# Fitting a nanobody to a response regulatory domain

How does a binder grip a surface that is both aromatic and charged? The site considered here, on a response regulatory domain-containing protein from Chloroflexota, centres on a helix with exposed tyrosines, bordered by acidic loops. A partner must cover those rings while compensating nearby polar groups for the water they lose.

Target sequence: MMTKTVQALIIDDDAYNVYVMERFLDKENISYVTIGDTSNLEDELDRCEQIDLVLLDLEMPHKDGYEVIDILKERYGDSVPIVACTVHTAEINRARKIGFSGFIAKPLDMDRFSDQISRILSGEEIWEAR

Starting nanobody: QVQLVESGGGLVQAGGSLRLSCAASGRLTSDYVMGWFRQAPGKERDIVAAISRKNGRTYYADSVKGRFTISRDNAKNTVYLQMNSLKPEDTAVYYCNAYRYDRSSGEYENSWGQGTQVTVSS

Predicted complex (target, then binder):
């Protein structure tokens, strides 16, 4: 099996956060699927065929990121890195204990983001609160 | 359904300043993100700056940080781009963009203006 383009799943209900993340991924030539409303999360996930990493915000109105992680791990197992991307950097230790594969603080920095994503895709866990 | 009209482009010498305006019409709710993009000849359209209508958070491309300032006037449904210390490399068509996630359809709403030319001469 040969995958030509890396695809990210963005789960974040804030239009600004999604807008900026998509621009960063565009510069990395990473394609993406965005879920901004977790009300029908499992139906939305059924439409995703190939996901190589998940970028998940922890604060959302219907299901927060901690409620979503169990659904994602059931669907993708341990083979797809699930990375918390959030302004709530005090949550880093909780995210580690719950089973996230990484943690990236917002606001995102394009120079650091490129390195962070490359390392995540190579199998490294990133735990950066700043 | 948002319509965008840019203004303020023109010819300016290097080191000069311009202020672009983007007037939005239609139903512009607080969940929109407004942005400026530019497309130089032979290049793809790139983000320059963005601002959240909700809380005023801003984003700037590295190439313009410290020189450009995005601002908003929500009462007038207008977004501005103050461009200082202009360089010939800033020559491009500048586009205003309004972006929103439509929760009812699950689709992103993306509205573009027609663009305004900025030319910076050496």
């Amino acid at each position: 099996m040969m995958t030509k383009t890396v695809q990210a799943l963005i789960i974040d209900d804030d239009a600004y956060n999604v807008y900026v993340m998509e621009r960063f991924l565009d510069k990395e030539n990473i394609s993406y699927v965005t879920i901004g409303d977790t009300s029908n999360l499992e139906d939305e996930l059924d439409r995703c065929e190939q996901i190589d990493l998940v970028l998940l915000d922890l604060e959302m109105p219907h299901k927060d990121g901690y409620e979503v992680i169990d659904i994602l791990k059931e669907r993708y197992g341990d083979s797809v890195p699930i990375v918390a991307c959030t302004v709530h950097t005090a949550e880093i230790n909780r995210a580690r204990k719950i089973g996230f594969s990484g943690f990236i603080a917002k606001p995102l920095d394009m120079d650091r983001f490129s390195d962070q994503i490359s390392r995540i895709l190579s199998g490294e866990e990133i735990w950066e609160a700043r | 359904q948002v319509q965008l009209v840019e203004s303020g482009g023109g010819l300016v010498q290097a080191g000069g300043s311009l202020r672009l305006s983007c007037a939005a019409s239609g139903r512009l709710t607080s969940d929109y993100v407004m942005g400026w993009f530019r497309q130089a000849p032979g290049k793809e359209r790139d983000i320059v700056a963005a601002i959240s209508r909700k809380n005023g958070r801003t984003y700037y491309a590295d190439s313009v940080k410290g020189r450009f300032t995005i601002s908003r006037d929500n009462a007038k449904n207008t977004v501005y781009l103050q461009m200082n210390s202009l360089k010939p490399e800033d020559t491009a068509v500048y586009y205003c963009n309004a972006y929103r996630y439509d929760r009812s359809s699950g689709e992103y709403e993306n509205s573009w203006g027609q663009g305004t030319q900025v030319t910076v001469s050496s």

Numbering runs sequentially along each chain and follows no antibody scheme. All structures and changes in binding described here are computed, not measured.

At the start, the nanobody's CDR2 lies against target Tyr16, while framework and CDR residues surround target Tyr19. Each step makes substitutions in the current lead, the best design so far, and is compared with it.

## 1. D31N

Binder Asp31, in CDR1, only grazes target Ala15. With asparagine in its place, predicted affinity is higher, and the variant becomes the current lead.

Asn31 rests on Ala15 and hydrogen bonds to the target backbone at Asp13 and Ala15. The amide can donate hydrogen bonds, which a carboxylate cannot, and it probably also helps to remove a negative charge beside the target's Asp12 to Asp14 stretch.

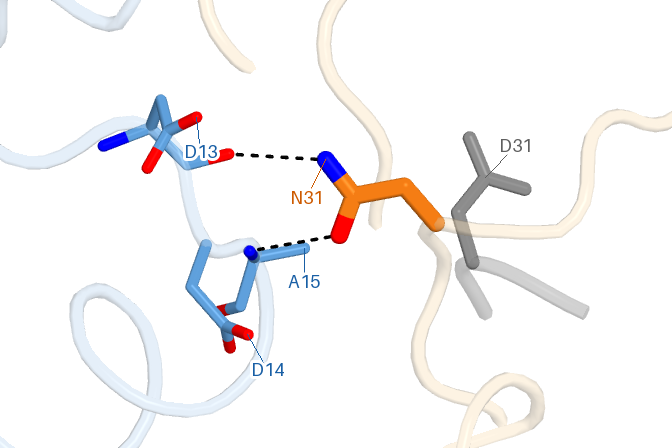
D31N beside target Asp13, Asp14 and Ala15, with the old side chain gray, the new one orange and target residues blue. Throughout, dashed lines are the polar contacts of just the one model drawn; the description keeps to bonds found in a majority of the models.

## 2. N31S + S52H + Y99L

Binder Asn31 holds the backbone bonds just described, and Ser52 in CDR2 touches target Tyr16. Tyr99 in CDR3 lies against target Ala15, Val18, Tyr19 and Glu22, hydrogen bonding to the last. Computed binding goes down sharply, so the lead stays.

No reliable pose emerges. Serine may be too short, histidine too bulky, or leucine a poor replacement for a ring and hydroxyl, but these effects cannot be separated.

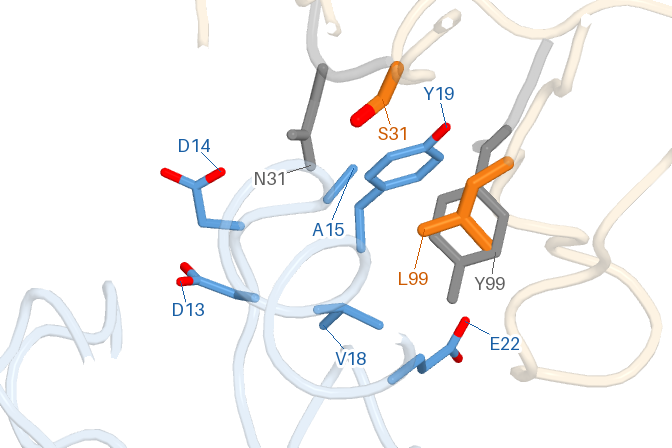
Y99L and N31S with target Asp13, Asp14, Ala15, Val18, Tyr19 and Glu22.

## 3. R57Y + Y99H + Y101I

Binder Arg57, in CDR2, leans on target Tyr16 and hydrogen bonds to Asn17. Tyr99 spans the target helix, and Tyr101 in CDR3 covers target Gly36 and Asp37. The variant is expected to be a much weaker binder and is dropped.

Its placement on the target is uncertain. Losing a positive charge near an acidic loop or shortening residue 99 could each be costly, though neither is tested alone.

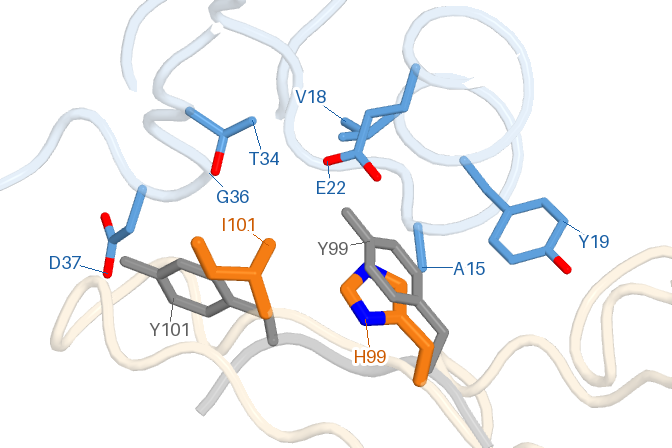
Y99H and Y101I laid onto the earlier design's pose, near target Ala15, Tyr19, Glu22, Gly36 and Asp37.

## 4. N110Y

Binder Asn110, late in CDR3, has no lasting contact with the target. The substitution is predicted to strengthen binding and is carried forward.

Tyr110 reaches target Tyr19 and hydrogen bonds to Arg23, while binder Tyr108 gains a backbone hydrogen bond to target Thr34. Tyrosine plausibly suits this spot because its ring covers an exposed aromatic and its hydroxyl meets the charged group beyond.

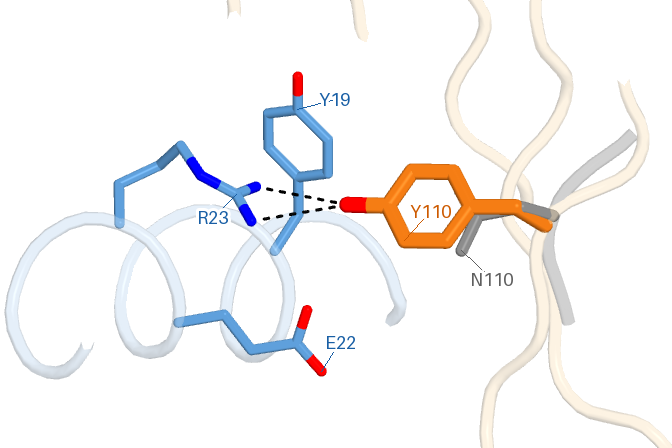
N110Y with target Tyr19, Glu22 and Arg23.

## 5. R100K

Binder Arg100, in CDR3, makes no steady contact with the target. Predicted affinity is essentially unchanged with lysine, and the current lead keeps its arginine.

Lys100 does not engage the target either. Exchanging one long cation for another outside the contact surface would be expected to matter little.

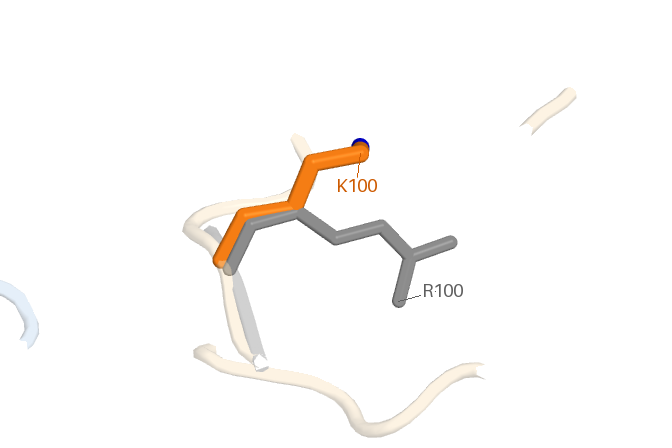
R100K, with no target residue close enough to be drawn.

## 6. V33A + R57Y + Y99F

Binder Val33, in CDR1, nestles among target Ala15, Tyr16 and Tyr19. Arg57 contacts target Tyr16 and Asn17, and the Tyr99 hydroxyl bonds to target Glu22. Together these substitutions are predicted to weaken binding greatly, and none is kept.

The complex has no dependable pose. Alanine removes central packing, tyrosine removes a charge and phenylalanine removes a hydroxyl, so any of them could contribute.

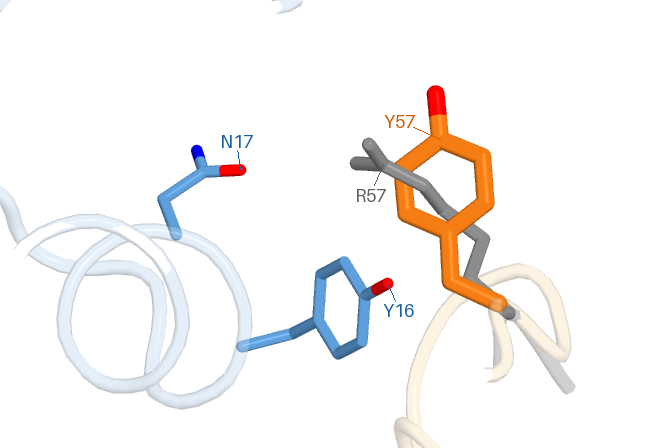
R57Y laid onto the earlier design's pose, beside target Tyr16 and Asn17.

## 7. I51V + Y101G + E107S

Binder Ile51, in CDR2, has no steady target contact. Tyr101 covers target Gly36 and Asp37, and Glu107 in CDR3 brushes target Val33 and Thr34. Computed binding goes up, and all three substitutions enter the current lead.

Val51 and Gly101 make no lasting contact, and Ser107 only skims Thr34. The gains lie elsewhere: the backbone of binder Gly106 now hydrogen bonds to the backbone of target Gly36 and to Glu44, although binder Arg103 loses its salt bridge to target Asp37. Smaller side chains and less negative charge may let CDR3 settle against the target.

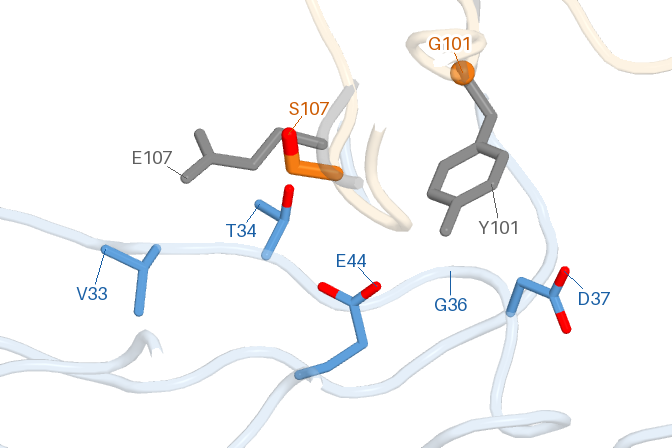
Y101G and E107S with target Val33, Thr34, Gly36, Asp37 and Glu44.

## 8. S107E

Binder Ser107, which lightly touches target Thr34, reverts to glutamate. Predicted affinity is far lower, so serine stays.

Glu107 finds no steady partner, and the bonds from binder Gly106 to target Gly36 and Glu44 disappear. This isolated reversal suggests that E107S contributed to the previous gain, perhaps because a carboxylate is unwelcome near target Asp37 and Glu44. A residue can matter while hardly touching the target.

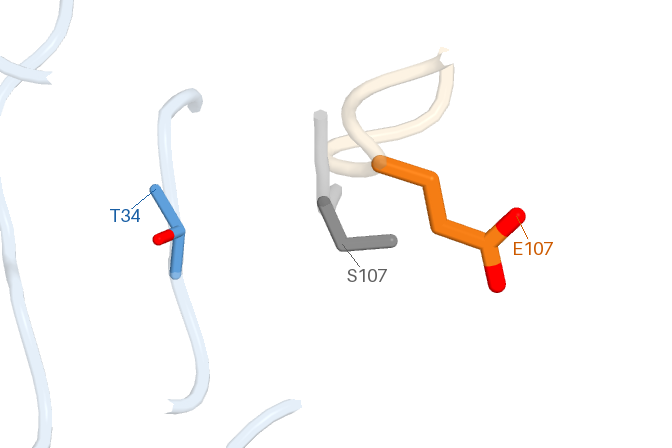
S107E next to target Thr34.

## 9. Y108L

Binder Tyr108, in CDR3, lies against target Ala15, Val18 and Gly36. Its side chain hydrogen bonds to the backbone of target Asp12, Asp13 and Asp14, and its own backbone bonds to Thr34. The leucine variant is expected to be a far weaker binder and is set aside.

Leu108 merely grazes target Glu22, Tyr32 and Thr34. Binder Asn31 also loses its bond to target Asp13, and Tyr99 its bond to Glu22. Leucine has neither the reach nor the hydroxyl of tyrosine, which apparently anchors the surrounding interface.

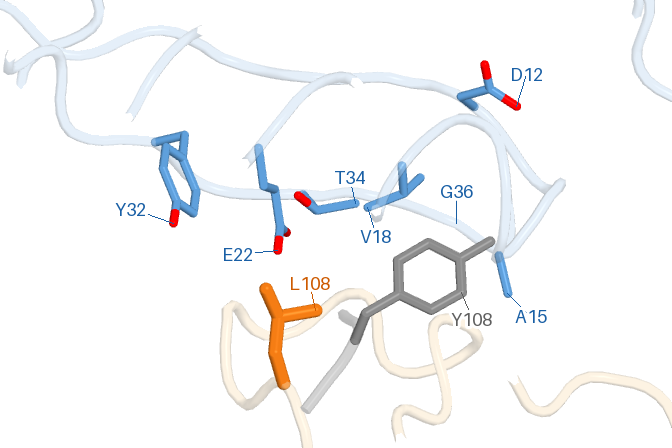
Y108L with target Asp12, Ala15, Val18, Glu22, Tyr32, Thr34 and Gly36.

## 10. V33L + Y59F + Y110N

Binder Val33 sits among target Ala15, Tyr16 and Tyr19, and Tyr59 in CDR2 covers target Tyr16, Val20 and Arg23. Tyr110 meets target Tyr19 and by now hydrogen bonds to both Glu22 and Arg23. Computed binding goes down steeply, leaving the lead unchanged.

No trustworthy pose is found. Y110N undoes the gain of step 4 and is a likely contributor, and leucine may crowd position 33, but the shares are unknown.

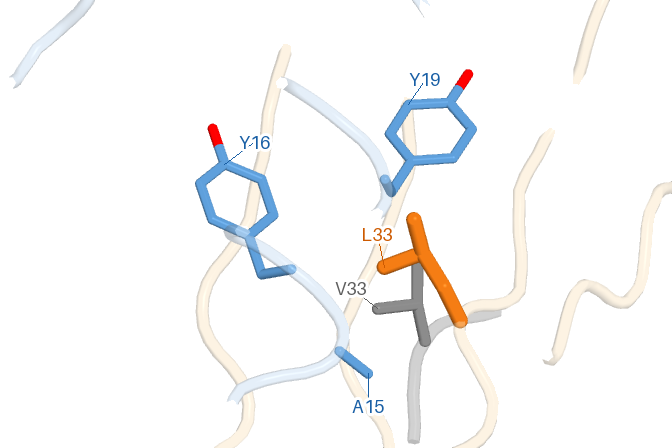
V33L among target Ala15, Tyr16 and Tyr19.

## 11. Y110D

Binder Tyr110, with its contacts to target Tyr19, Glu22 and Arg23, is now replaced alone. Aspartate is predicted to weaken binding severely and is not adopted.

Asp110 scarcely reaches Arg23, and the pose shifts. Binder Asn31 loses its bonds to the target backbone, and Ile47 leaves target Tyr19. An acid might seem a natural partner for Arg23, but this one is probably too short, leaves Tyr19 less covered and may be repelled by Glu22.

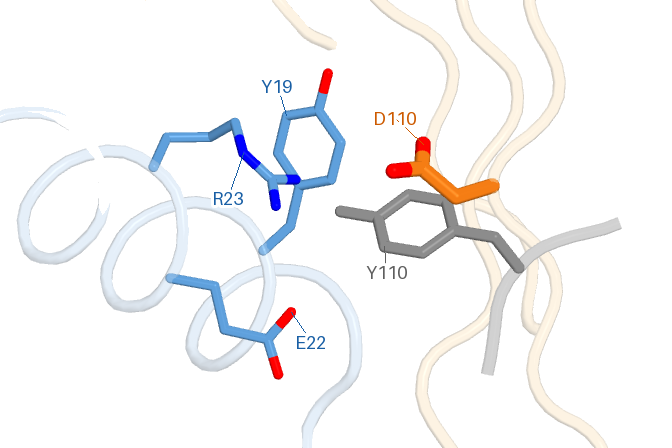
Y110D with target Tyr19, Glu22 and Arg23.

## 12. Y59F + R100K + G101I

Binder Tyr59 rests on target Tyr16, Val20 and Arg23, while Arg100 and Gly101 have no steady target contact. The variant is expected to be a stronger binder and becomes the current lead.

Phe59 keeps the same neighbours, so the hydroxyl seems dispensable. Lys100 remains unengaged, and Ile101 adds contact with target Gly36. Binder Ser105 and Ser107 gain backbone-mediated hydrogen bonds to target Arg47 and Thr34 respectively, while Gly106 loses its bond to Glu44. Since R100K was neutral alone, the other substitutions are likelier causes, though neither is isolated.

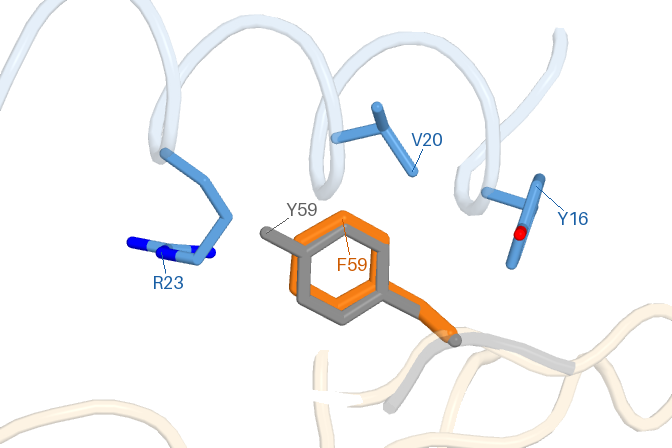
Y59F against target Tyr16, Val20 and Arg23.

## 13. A50F

Binder Ala50, in CDR2, touches target Tyr19. With phenylalanine here, predicted affinity is much lower, and alanine is retained.

Phe50 reaches target Tyr16 and Val20 as well as Tyr19, but binder Phe59 loses target Arg23 and Ser105 loses Arg47. The ring probably wedges into a space that was already well filled, gaining contacts at the expense of the overall fit.

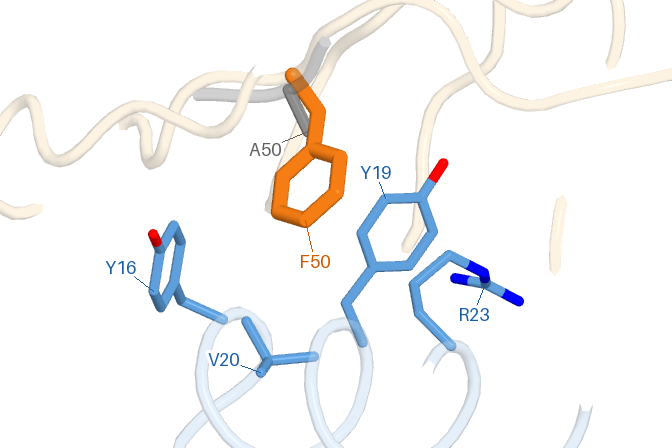
A50F with target Tyr16, Tyr19, Val20 and Arg23.

## 14. Y32M + G35M + Y108M

In CDR1, binder Tyr32 grazes target Ala15 and Gly35 grazes target Tyr19. Tyr108 links the target's aspartate stretch, helix and Thr34. Computed binding goes down by a wide margin, and the lead is unchanged.

The variant cannot be placed with confidence. Given step 9, losing Tyr108 could be enough, although the other methionines may add to the cost.

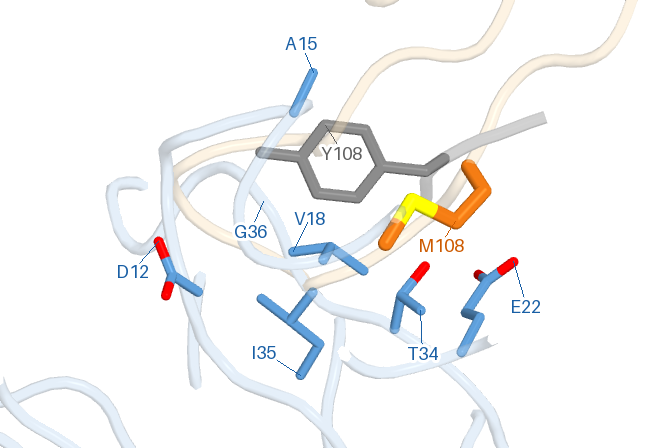
Y108M laid onto the earlier design's pose, near target Asp12, Ala15, Val18, Thr34 and Gly36.

## 15. V33A + I101A + Y110W

Binder Val33 contacts target Ala15, Tyr16 and Tyr19, Ile101 contacts target Gly36, and Tyr110 bridges target Tyr19, Glu22 and Arg23. This combination is predicted to weaken binding substantially and is discarded.

Ala33 retains only Tyr16, and Ala101 leaves Gly36. Trp110 still lies on Tyr19 but bonds to neither Glu22 nor Arg23, and binder Lys54 loses a salt bridge to target Asp14. Thinner packing and lost polar bonds may both matter.

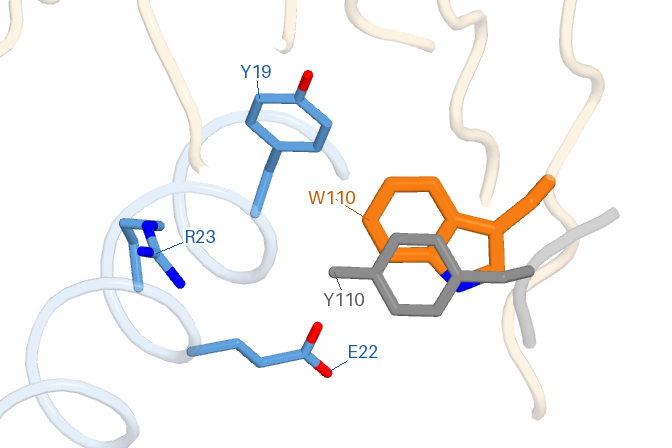
Y110W with target Tyr19, Glu22 and Arg23.

## 16. G35K

Binder Gly35 makes only glancing contact with target Tyr19. The lysine variant is expected to be a much weaker binder, so glycine stays.

No credible pose remains to show why. Glycine probably leaves room for Tyr19 that a long side chain would occupy, which would also fit the methionine variant in step 14.

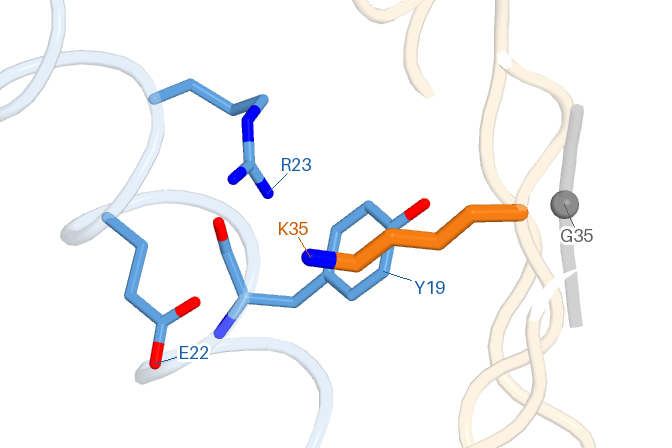
G35K laid onto the earlier design's pose, near target Tyr19, Glu22 and Arg23.

## 17. Y110I

Binder Tyr110 again starts against target Tyr19, bonded to Glu22 and Arg23. Predicted affinity is lower with isoleucine, and tyrosine is kept.

Ile110 has no steady target contact, and binder Arg57 loses a salt bridge to target Asp14. Hydrophobicity alone seems insufficient here: like asparagine and aspartate, isoleucine lacks tyrosine's reach.

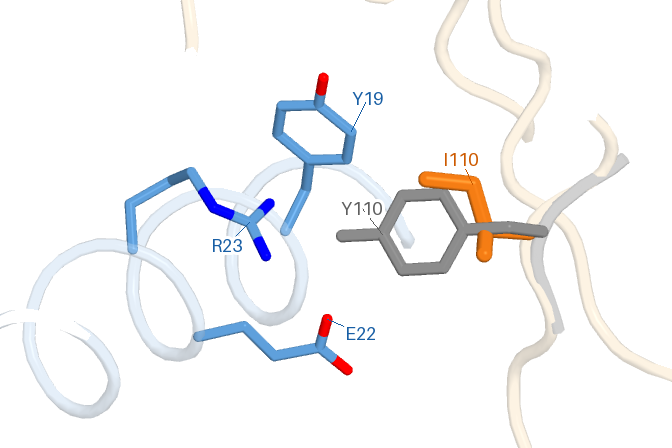
Y110I with target Tyr19, Glu22 and Arg23.

## What this target wants

The best design overall comes from step 12. It carries D31N + I51V + Y59F + R100K + Y101I + E107S + N110Y and is expected to be a far stronger binder than the starting nanobody, with a confidently modelled interface.

Final nanobody: QVQLVESGGGLVQAGGSLRLSCAASGRLTSNYVMGWFRQAPGKERDIVAAVSRKNGRTFYADSVKGRFTISRDNAKNTVYLQMNSLKPEDTAVYYCNAYKIDRSSGSYEYSWGQGTQVTVSS

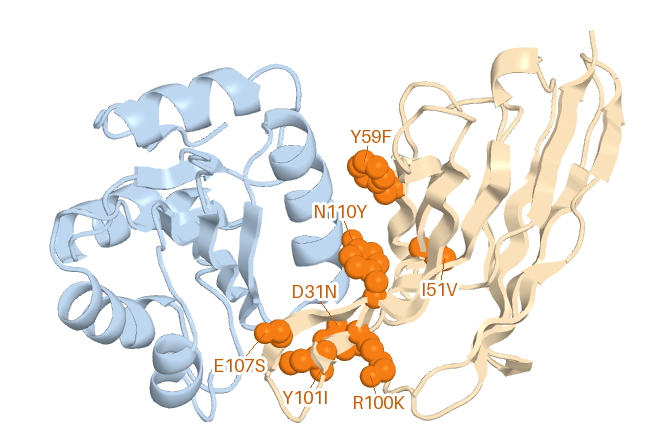
The whole final complex, with the target pale blue, the binder pale orange and side chains that differ from the start as orange spheres.

The predictions favor tyrosines that pack and hydrogen bond at once. Binder Tyr108 ties the target's Asp12 to Asp14 backbone to the neighbouring helix, and Tyr110 joins target Tyr19 to Glu22 and Arg23. Tyr99 plays a similar role at Tyr19 and Glu22, although it was never changed alone.

Around target Tyr16 and Tyr19, they favor a close fit, with binder Val33, Ile47 and an aromatic ring at 59 providing packing while Gly35 and Ala50 stay small. Along the acidic edges, they favor neutral Asn31 and Ser107, with binder Lys54 and Arg57 pairing with target Asp14. Position 100 accepts either arginine or lysine.

The changes to avoid, by these predictions, are acids at binder positions 31, 107 and 110, bulk at 35 and 50, and aliphatic replacements for Tyr108 or Tyr110.